Designing a minibinder against a Bacteroidota Aha1-like protein

The target is an Activator of Hsp90 ATPase homologue 1/2-like C-terminal domain-containing protein from Bacteroidota. Its site combines a helical stretch, including K118, Q119, A122 and E126, with strand residues F49 and T52 and loop residues such as T51, W78, E115, E142 and A144.

Target sequence: MKTHDFTCSITADVTAEEAVSAIGQVDQWWAKTFEGSAQNLNDVFTVRFGTTYVTFRVSEMVPGTRVVWDVTDSHLPWQKNITEWTGTKVIYDILSVDGKTTINFTHEGLRPGVECYKQCEAGWTEHLTESLQKLLNEGVGEPA

Starting binder, 80 residues: GENEEDEGEELTAEDKRDLKKAAGKFKNQDAYAFFLFNPPNLKTLRDFRQELRKKGLEKPYAEFFRQLLQALKEIRRRRQ

A model of the two together, with the target as the first chain:
């Protein structure tokens, strides 16, 4: 029996290309402390909060369709498993129909039983449905 | 602590947004990171204190928690 990886969907009146562009503006919707770039295939970036950090590589970038971030390093110092996100993937699948674009977000490897699941699920949901949604609708997000 | 009533009051989405903005300026950025990874589970700041306790962080992050209580009080006062 499969357990569900975390998923979340948002829809906005933007083009698929605008959605991909917004996703790559990590410091505009997710994390103010952002090092590197998330714009092109194989770009590497890190988000930081104090000693906490997560490092990603853009492993797939299909214009208007799909973005994948591999988590290559992570440091969540309050966890028993401090590197819990390492080896997981963040996946954005994008579908545009009749001028509306839906981003189907998946954090592959984040599922019930993972130490941070309930907290990370809630955090992702907030960032996506409030901040990324606002960036898409209004051009200004609320990064942490 | 002071304002224990504020601990138990349900946090609105606006409260959480304003608290996140205020907490980003606090000195203890490790506590801030912990707060960021836990905000949507918080119906109240009492819930956040319980999460700190579960992780053994209630004492080392006590000042951060006190600052959150003060910020919530100030945020709500400004809205009245």
């Amino acid at each position: 029996m499969k357990t569900h990886d975390f998923t979340c969907s948002i829809t906005a009146d933007v083009t698929a290309e605008e959605a991909v562009s917004a996703i790559g503006q990590v410091d505009q919707w997710w994390a103010k402390t952002f090092e590197g770039s998330a714009q092109n295939l194989n770009d590497v970036f890190t988000v930081r909060f104090g000693t906490t950090y997560v490092t990603f590589r853009v492993s797939e970038m299909v214009p208007g369709t799909r973005v994948v971030w591999d988590v290559t390093d992570s440091h969540l110092p309050w966890q028993k498993n401090i590197t819990e996100w390492t080896g997981t993937k963040v996946i954005y699948d994008i579908l545009s129909v009749d001028g509306k674009t839906t981003i189907n977000f998946t954090h592959e490897g984040l599922r019930p039983g993972v130490e941070c699941y309930k907290q990370c699920e809630a955090g992702w949901t907030e960032h996506l449905t409030e901040s990324l949604q606002k960036l898409l609708n209004e051009g200004v997000g609320e990064p942490a | 602590g002071e304002n224990e009533e504020d601990e138990g009051e349900e946090l609105t989405a606006e409260d959480k947004r304003d608290l996140k903005k205020a907490a980003g300026k606090f000195k203890n950025q490790d506590a801030y990171a912990f707060f960021l990874f836990n905000p949507p589970n918080l119906k109240t700041l009492r819930d956040f204190r319980q999460e700190l306790r579960k992780k053994g962080l209630e004492k080392p992050y006590a000042e951060f928690f006190r600052q959150l209580l003060q910020a919530l009080k100030e945020i709500r006062r400004r809205r009245q």

The binder meets the site mainly through helix 3, with charged contacts from helices 2 and 4. All structures and binding effects here come from computation, not experiment. Each trial mutates the binder and is compared with the baseline, the best design so far.

What affinity change is expected for L36N/N41S? A large decrease. Both positions lie in helix 3, where L36 packs against the target's F49 and A144, while N41 only grazes the target's K118, Q119 and A122. The variant has no reliable modelled pose. Putting a polar amide on a nonpolar patch is the likelier problem, though the two mutations are not tested apart.

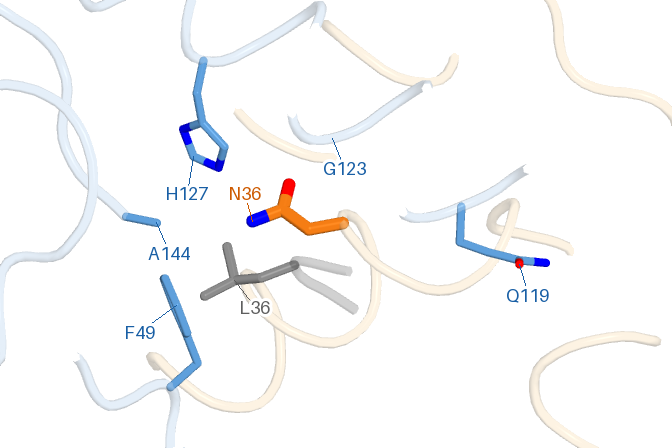
L36N near the target's F49 and A144, with the old side chain in gray, the new one in orange and target residues in blue. Here and below, any dashes link polar atoms that lie close in one sampled model; some don't hold up in repeat predictions, and the text doesn't count them.

Is binding lost with A33H/E51Q? Yes, predicted binding declines sharply. The binder's A33, in helix 3, nestles against the target's F49, T52 and W78, while its E51, in helix 4, hardly reaches the target's Q119. No dependable complex emerges. A histidine ring may be too large for the space a methyl group fills, although E51Q could contribute.

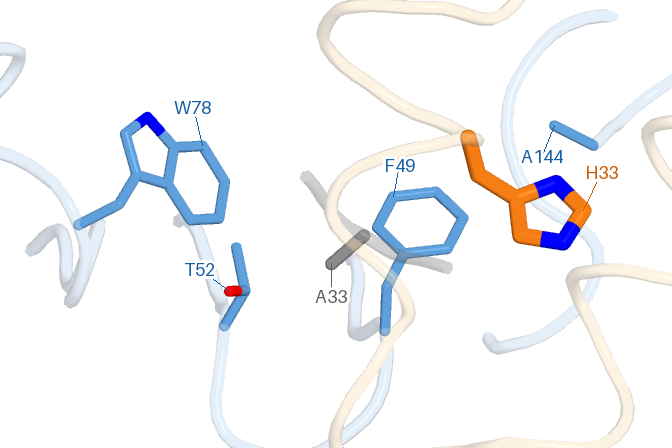
A33H by the target's F49, T52 and W78, with the variant laid onto the earlier pose.

How does K20R stack up against the baseline? Ahead of it in predicted binding. In helix 2, K20 forms a salt bridge with the target's E126, and R20 bridges both E126 and E130. Arginine's broad, charged tip plausibly suits these neighboring acids. The binder's K21 also pairs with the target's E142, and its F37 gains contact with the target's F49. K20R joins the baseline.

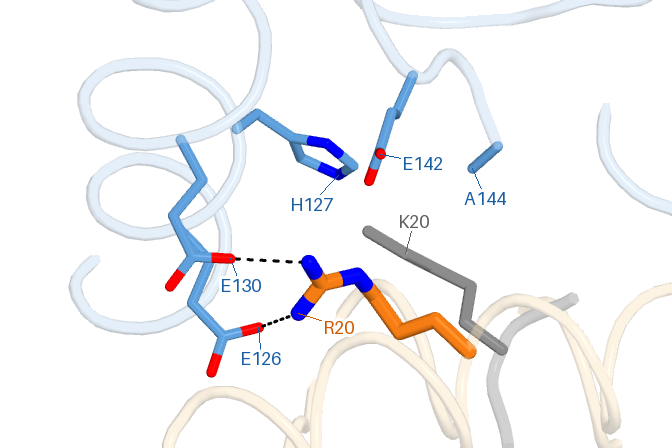
K20R beside the target's E126 and E130.

How does R20Y/F37R change binding to the target? It is predicted to erode binding severely. Tyrosine cannot make R20's salt bridges, and arginine puts a charge where F37, in helix 3, rests among the target's F49, T52, L76, W78 and W85. Either change could explain why the variant finds no convincing pose.

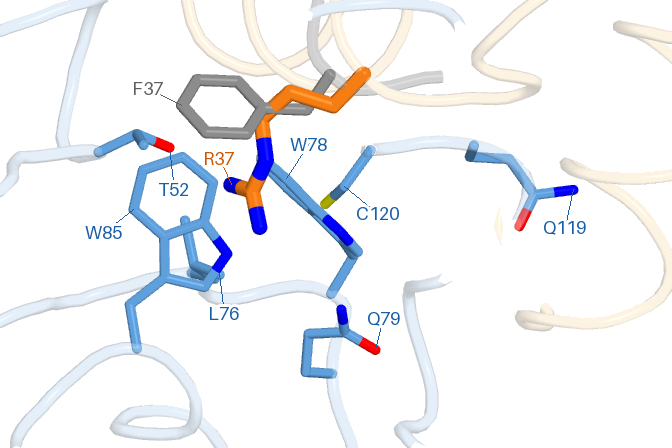
F37R among the target's L76, W78 and W85, with the variant laid onto the earlier pose.

Does P39V/L42V make the binder less effective? No, it is predicted to be far more effective. P39, in helix 3, packs against the target's A122 and G123, yet V39 makes no lasting contact, and neither residue at loop position 42 does. The binder's F37 gains the target's C116 and Q119, and its P40 gains E126, while the R20–E130, K21–E142 and F37–F49 contacts disappear.

Removing a proline may let the helix settle differently, but the contacts do not clearly explain the gain, and neither mutation can take sole credit. Both enter the baseline.

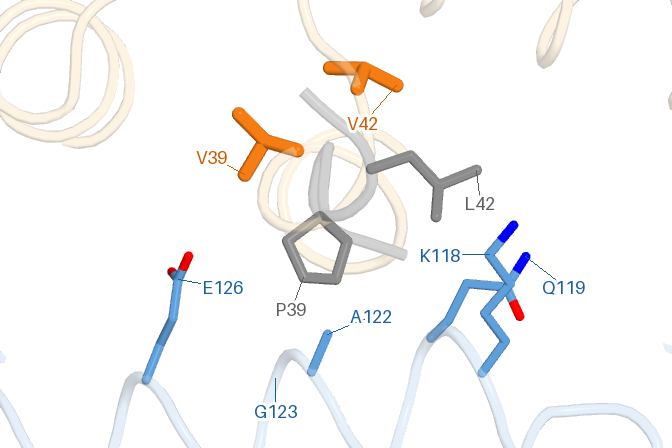
P39V/L42V near the target's Q119, A122 and G123.

What is the expected effect of R20Y/P40A on affinity? A large drop. Y20 trades the salt bridge to the target's E126 for packing on its A144. In helix 3, P40 touches the target's A122 and E126, but the smaller A40 reaches only A122. The binder's R17 and N38 gain contacts, while its F37 and N41 lose some. Both mutated positions let go of E126, which may account for the decline.

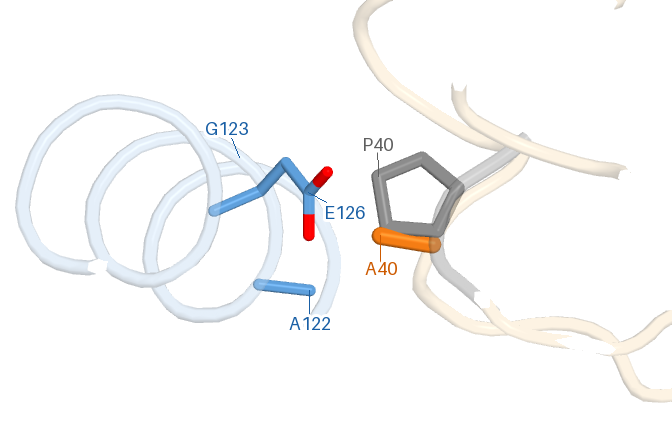
P40A next to the target's A122 and E126.

Does binding suffer with N41L? No, it is predicted to stay about the same. N41 now packs on the target's K118 and hydrogen-bonds to its backbone. Leucine cannot make that bond but lies across K118, Q119 and A122, and the binder's R17 gains a salt bridge to the target's E142. The gains seem to offset the loss, and the baseline keeps N41.

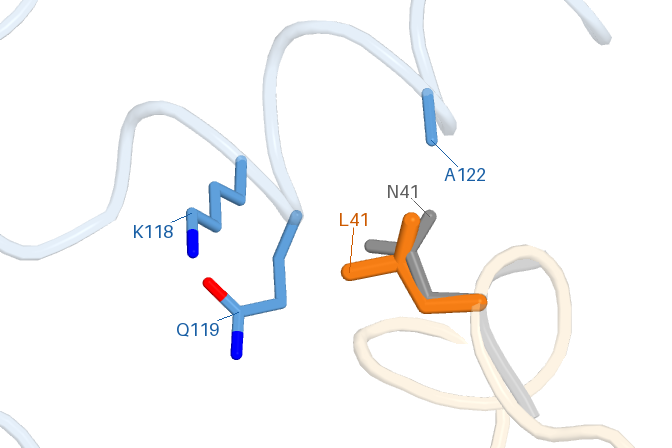
N41L against the target's K118, Q119 and A122.

Where does R17K/P40Q stand against the baseline? Ahead, by prediction. At position 17, in helix 2, arginine and lysine both just brush the target's E142. Q40 packs on the target's A122 and E126 as proline does, and the binder's R20 adds packing against E126. Glutamine is flexible and favors helices, so it may fit this partly polar surface more comfortably, but its effect cannot be separated from that of R17K. Both are carried forward.

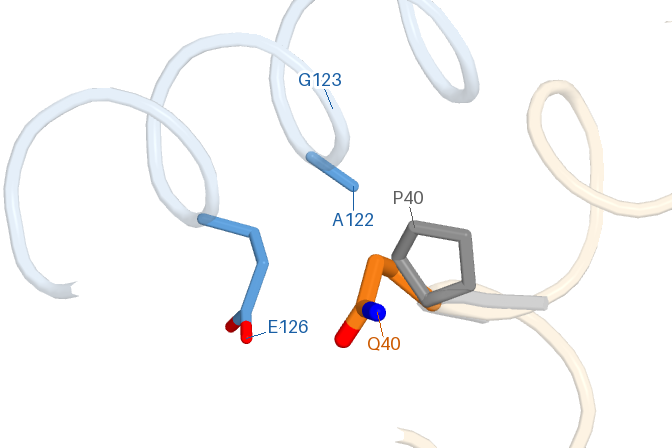
P40Q beside the target's A122 and E126.

What does Q40I do to binding? It greatly weakens it in the model. I40 still packs on the target's A122 and E126. Elsewhere the binder's A33 gains the target's T52, but its F37 loses Q79 and its K55 loses a hydrogen bond to the W78 backbone. The local contacts do not explain so large a drop; perhaps the stiff, branched side chain nudges the helix out of place.

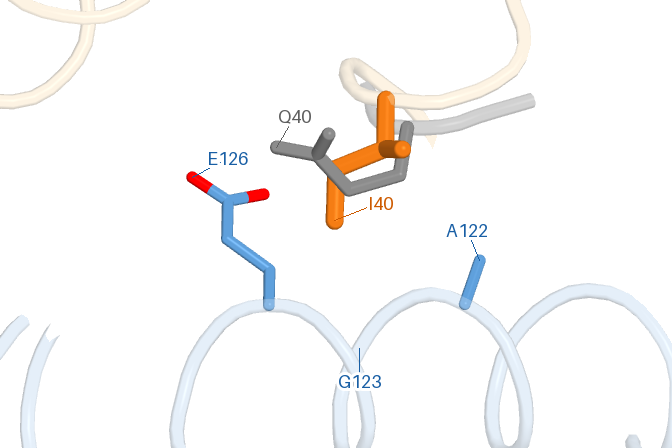
Q40I beside the target's A122 and E126.

Does F34L/N41W render the binder less effective? Yes, far less effective, as computed. F34, in helix 3, packs on the target's W78, and N41 holds the backbone of the target's K118. The variant cannot be placed with confidence. Since leucine is tolerated at 41, losing that hydrogen bond is probably not the whole cause. Tryptophan's bulk or the missing ring at 34 may be responsible.

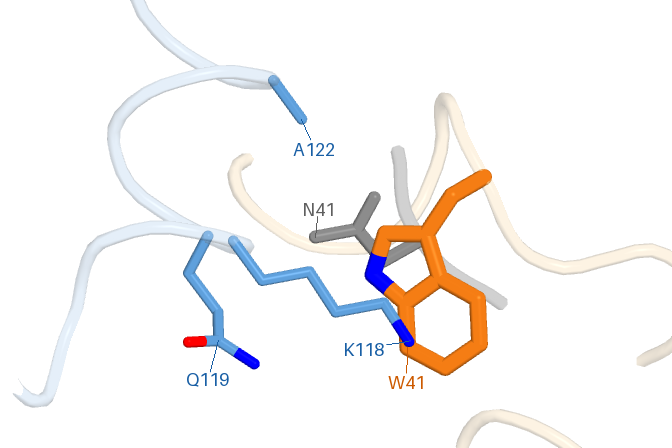
N41W near the target's K118, Q119 and A122.

What change in affinity is expected from K21Y/F34M? A steep fall. In this baseline, K21 of helix 2 again forms a salt bridge with the target's E142. Tyrosine removes that charge, while methionine replaces the ring lying against the target's W78. No trustworthy pose results. The K21 bridge comes and goes among the baselines, which casts some suspicion on F34M without isolating it.

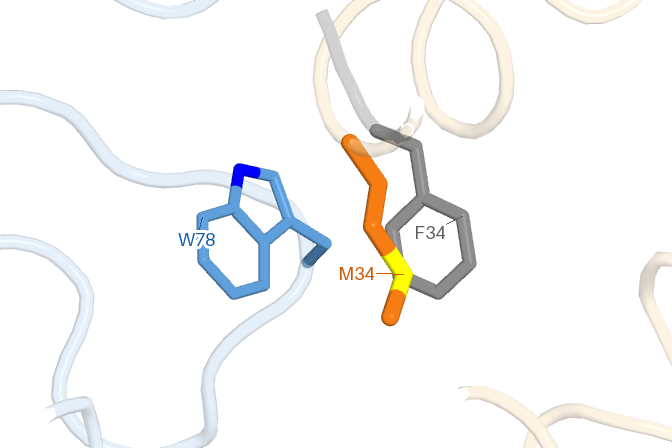
F34M next to the target's W78.

Is binding lost with A33E/L36F? Yes, it is predicted to fall a long way, with no well-defined complex. The binder's A33 sits against the target's F49 and W78, and its L36 against F49 and A144. Glutamate brings size and charge between two aromatic residues, and phenylalanine may crowd the patch that leucine fits. Either could be at fault.

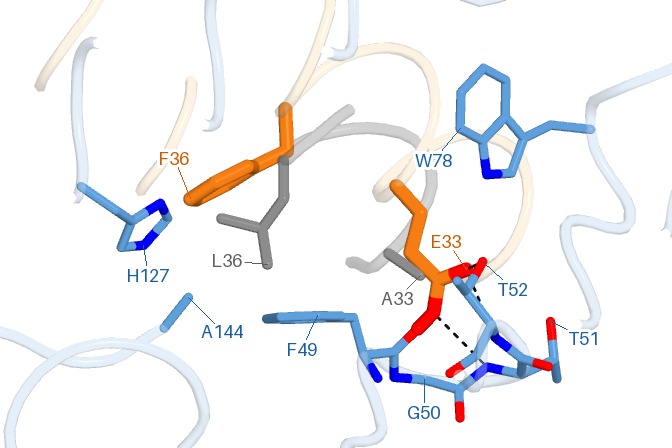
A33E/L36F around the target's F49, W78 and A144.

How does F34R/F37L compare with the baseline? Far behind it in predicted binding. Both phenylalanines touch the target's W78, and F37 also reaches its Q79, C116 and Q119. With both rings gone, the binder has no reliable placement. Flat aromatic faces seem to suit the surface around W78, though this pair cannot show which matters more.

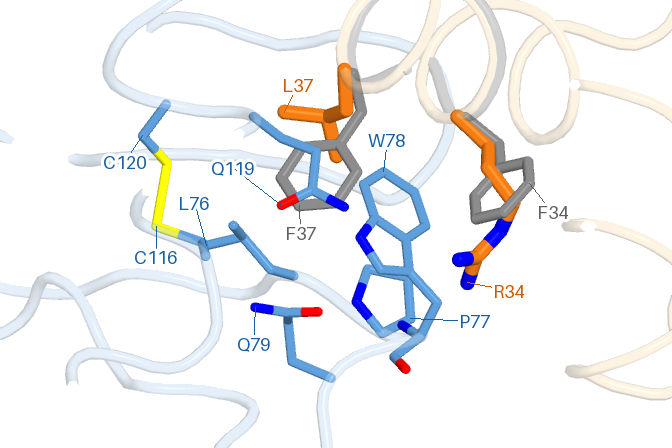
F34R/F37L around the target's W78, Q79 and Q119, with the variant laid onto the earlier pose.

How does D30S/K55E affect binding? It is expected to weaken it greatly. D30, in helix 3, packs on the target's T51 and hydrogen-bonds to both its side chain and backbone. K55, in helix 4, bonds to the target's W78 backbone and pairs with its E115. Serine may be too short for the first role, and glutamate would likely repel E115. The resulting pose is too uncertain to read.

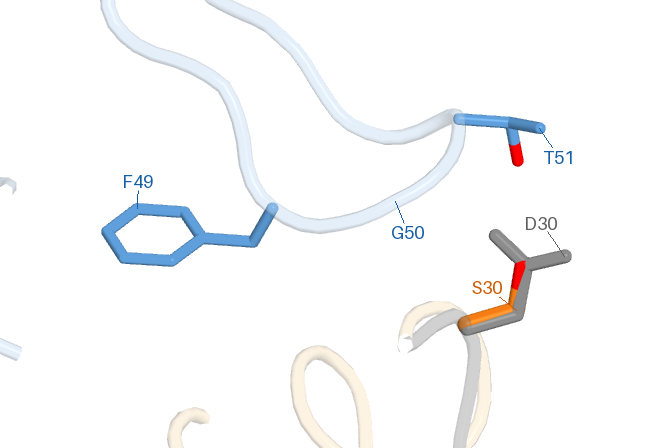
D30S near the target's G50 and T51, with the variant laid onto the earlier pose.

Does K17N leave the binder less effective? Yes, much less, according to the prediction. K17 only skims the target's E142, and N17 has no consistent contact, yet the whole pose shifts. The binder's R20 loses the target's E126, and its D30 loses the bond to the T51 backbone. New contacts from the binder's Q29, D30 and E51 to the target's T51, P77 and Q119, respectively, do not compensate. The faint original contact explains little, but a positive charge may help orient helix 2 toward the target's acids, or asparagine may unsettle the helix.

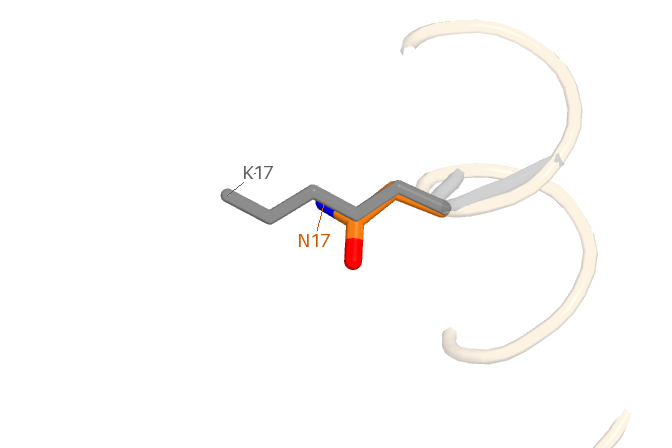
K17N, with the old binder laid onto the new pose and no target residue close enough to draw.

What is the expected affinity change for R20L/D30N? A large decrease, and no dependable pose. Leucine cannot replace R20's salt bridge to the target's E126. Asparagine keeps the shape of D30 but loses its charge, which may weaken the hydrogen bonds to the target's T51. Two polar anchors change together, so their shares are unknown.

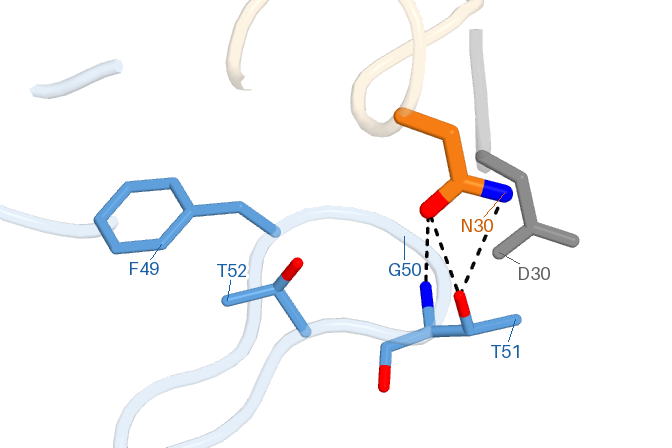
D30N beside the target's G50 and T51.

Does binding decline with D30N/A33I? Yes, steeply in the prediction. The bonds to the target's T51 again lose their charged partner, while isoleucine adds bulk where A33 meets the target's F49 and W78. No credible complex forms. Every larger residue tried at 33 accompanies a large loss, consistent with a tight space, although each comes with a second mutation.

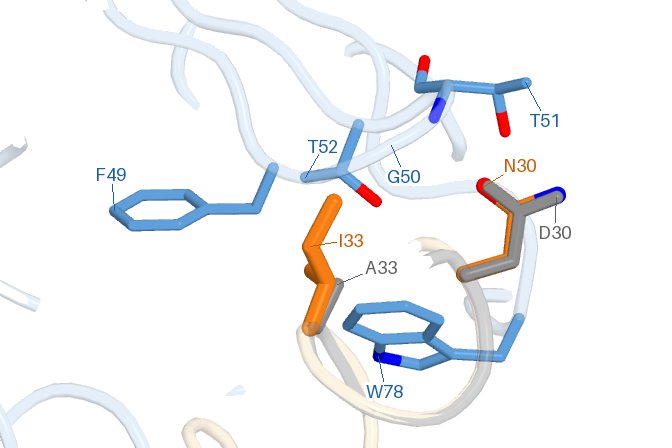
D30N/A33I by the target's F49, T51 and W78, with the variant laid onto the earlier pose.

The best design overall carries R17K/K20R/P39V/P40Q/L42V. It has a confidently modelled interface and is predicted to bind far better than the starting binder.

Final sequence: GENEEDEGEELTAEDKKDLRKAAGKFKNQDAYAFFLFNVQNVKTLRDFRQELRKKGLEKPYAEFFRQLLQALKEIRRRRQ

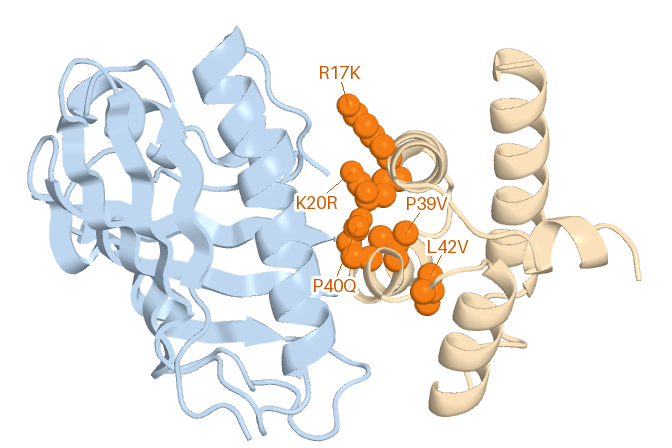
The final complex, with the target in pale blue, the binder in pale orange and side chains that differ from the start as orange spheres.

For this target, the predictions favor a nonpolar face on binder helix 3. Y32 and L36 cover the target's F49 and A144, a small A33 fits between F49 and W78, and aromatic F34 and F37 lie against W78. Around that face they favor polar anchors on the binder: D30 for the target's T51, R20 for E126, and K55 for E115 and the W78 backbone, with K21 reaching E142. They also favor a positive residue at binder position 17, glutamine at 40, and the two valines at 39 and 42 taken together. Position 41 accepts asparagine or leucine.

The predictions argue against isoleucine at 40 and asparagine at 17, each tested alone. Less certainly, because the evidence comes from paired mutations, they argue against enlarging A33, replacing L36 or either phenylalanine, and removing the charges that anchor the edges of the interface.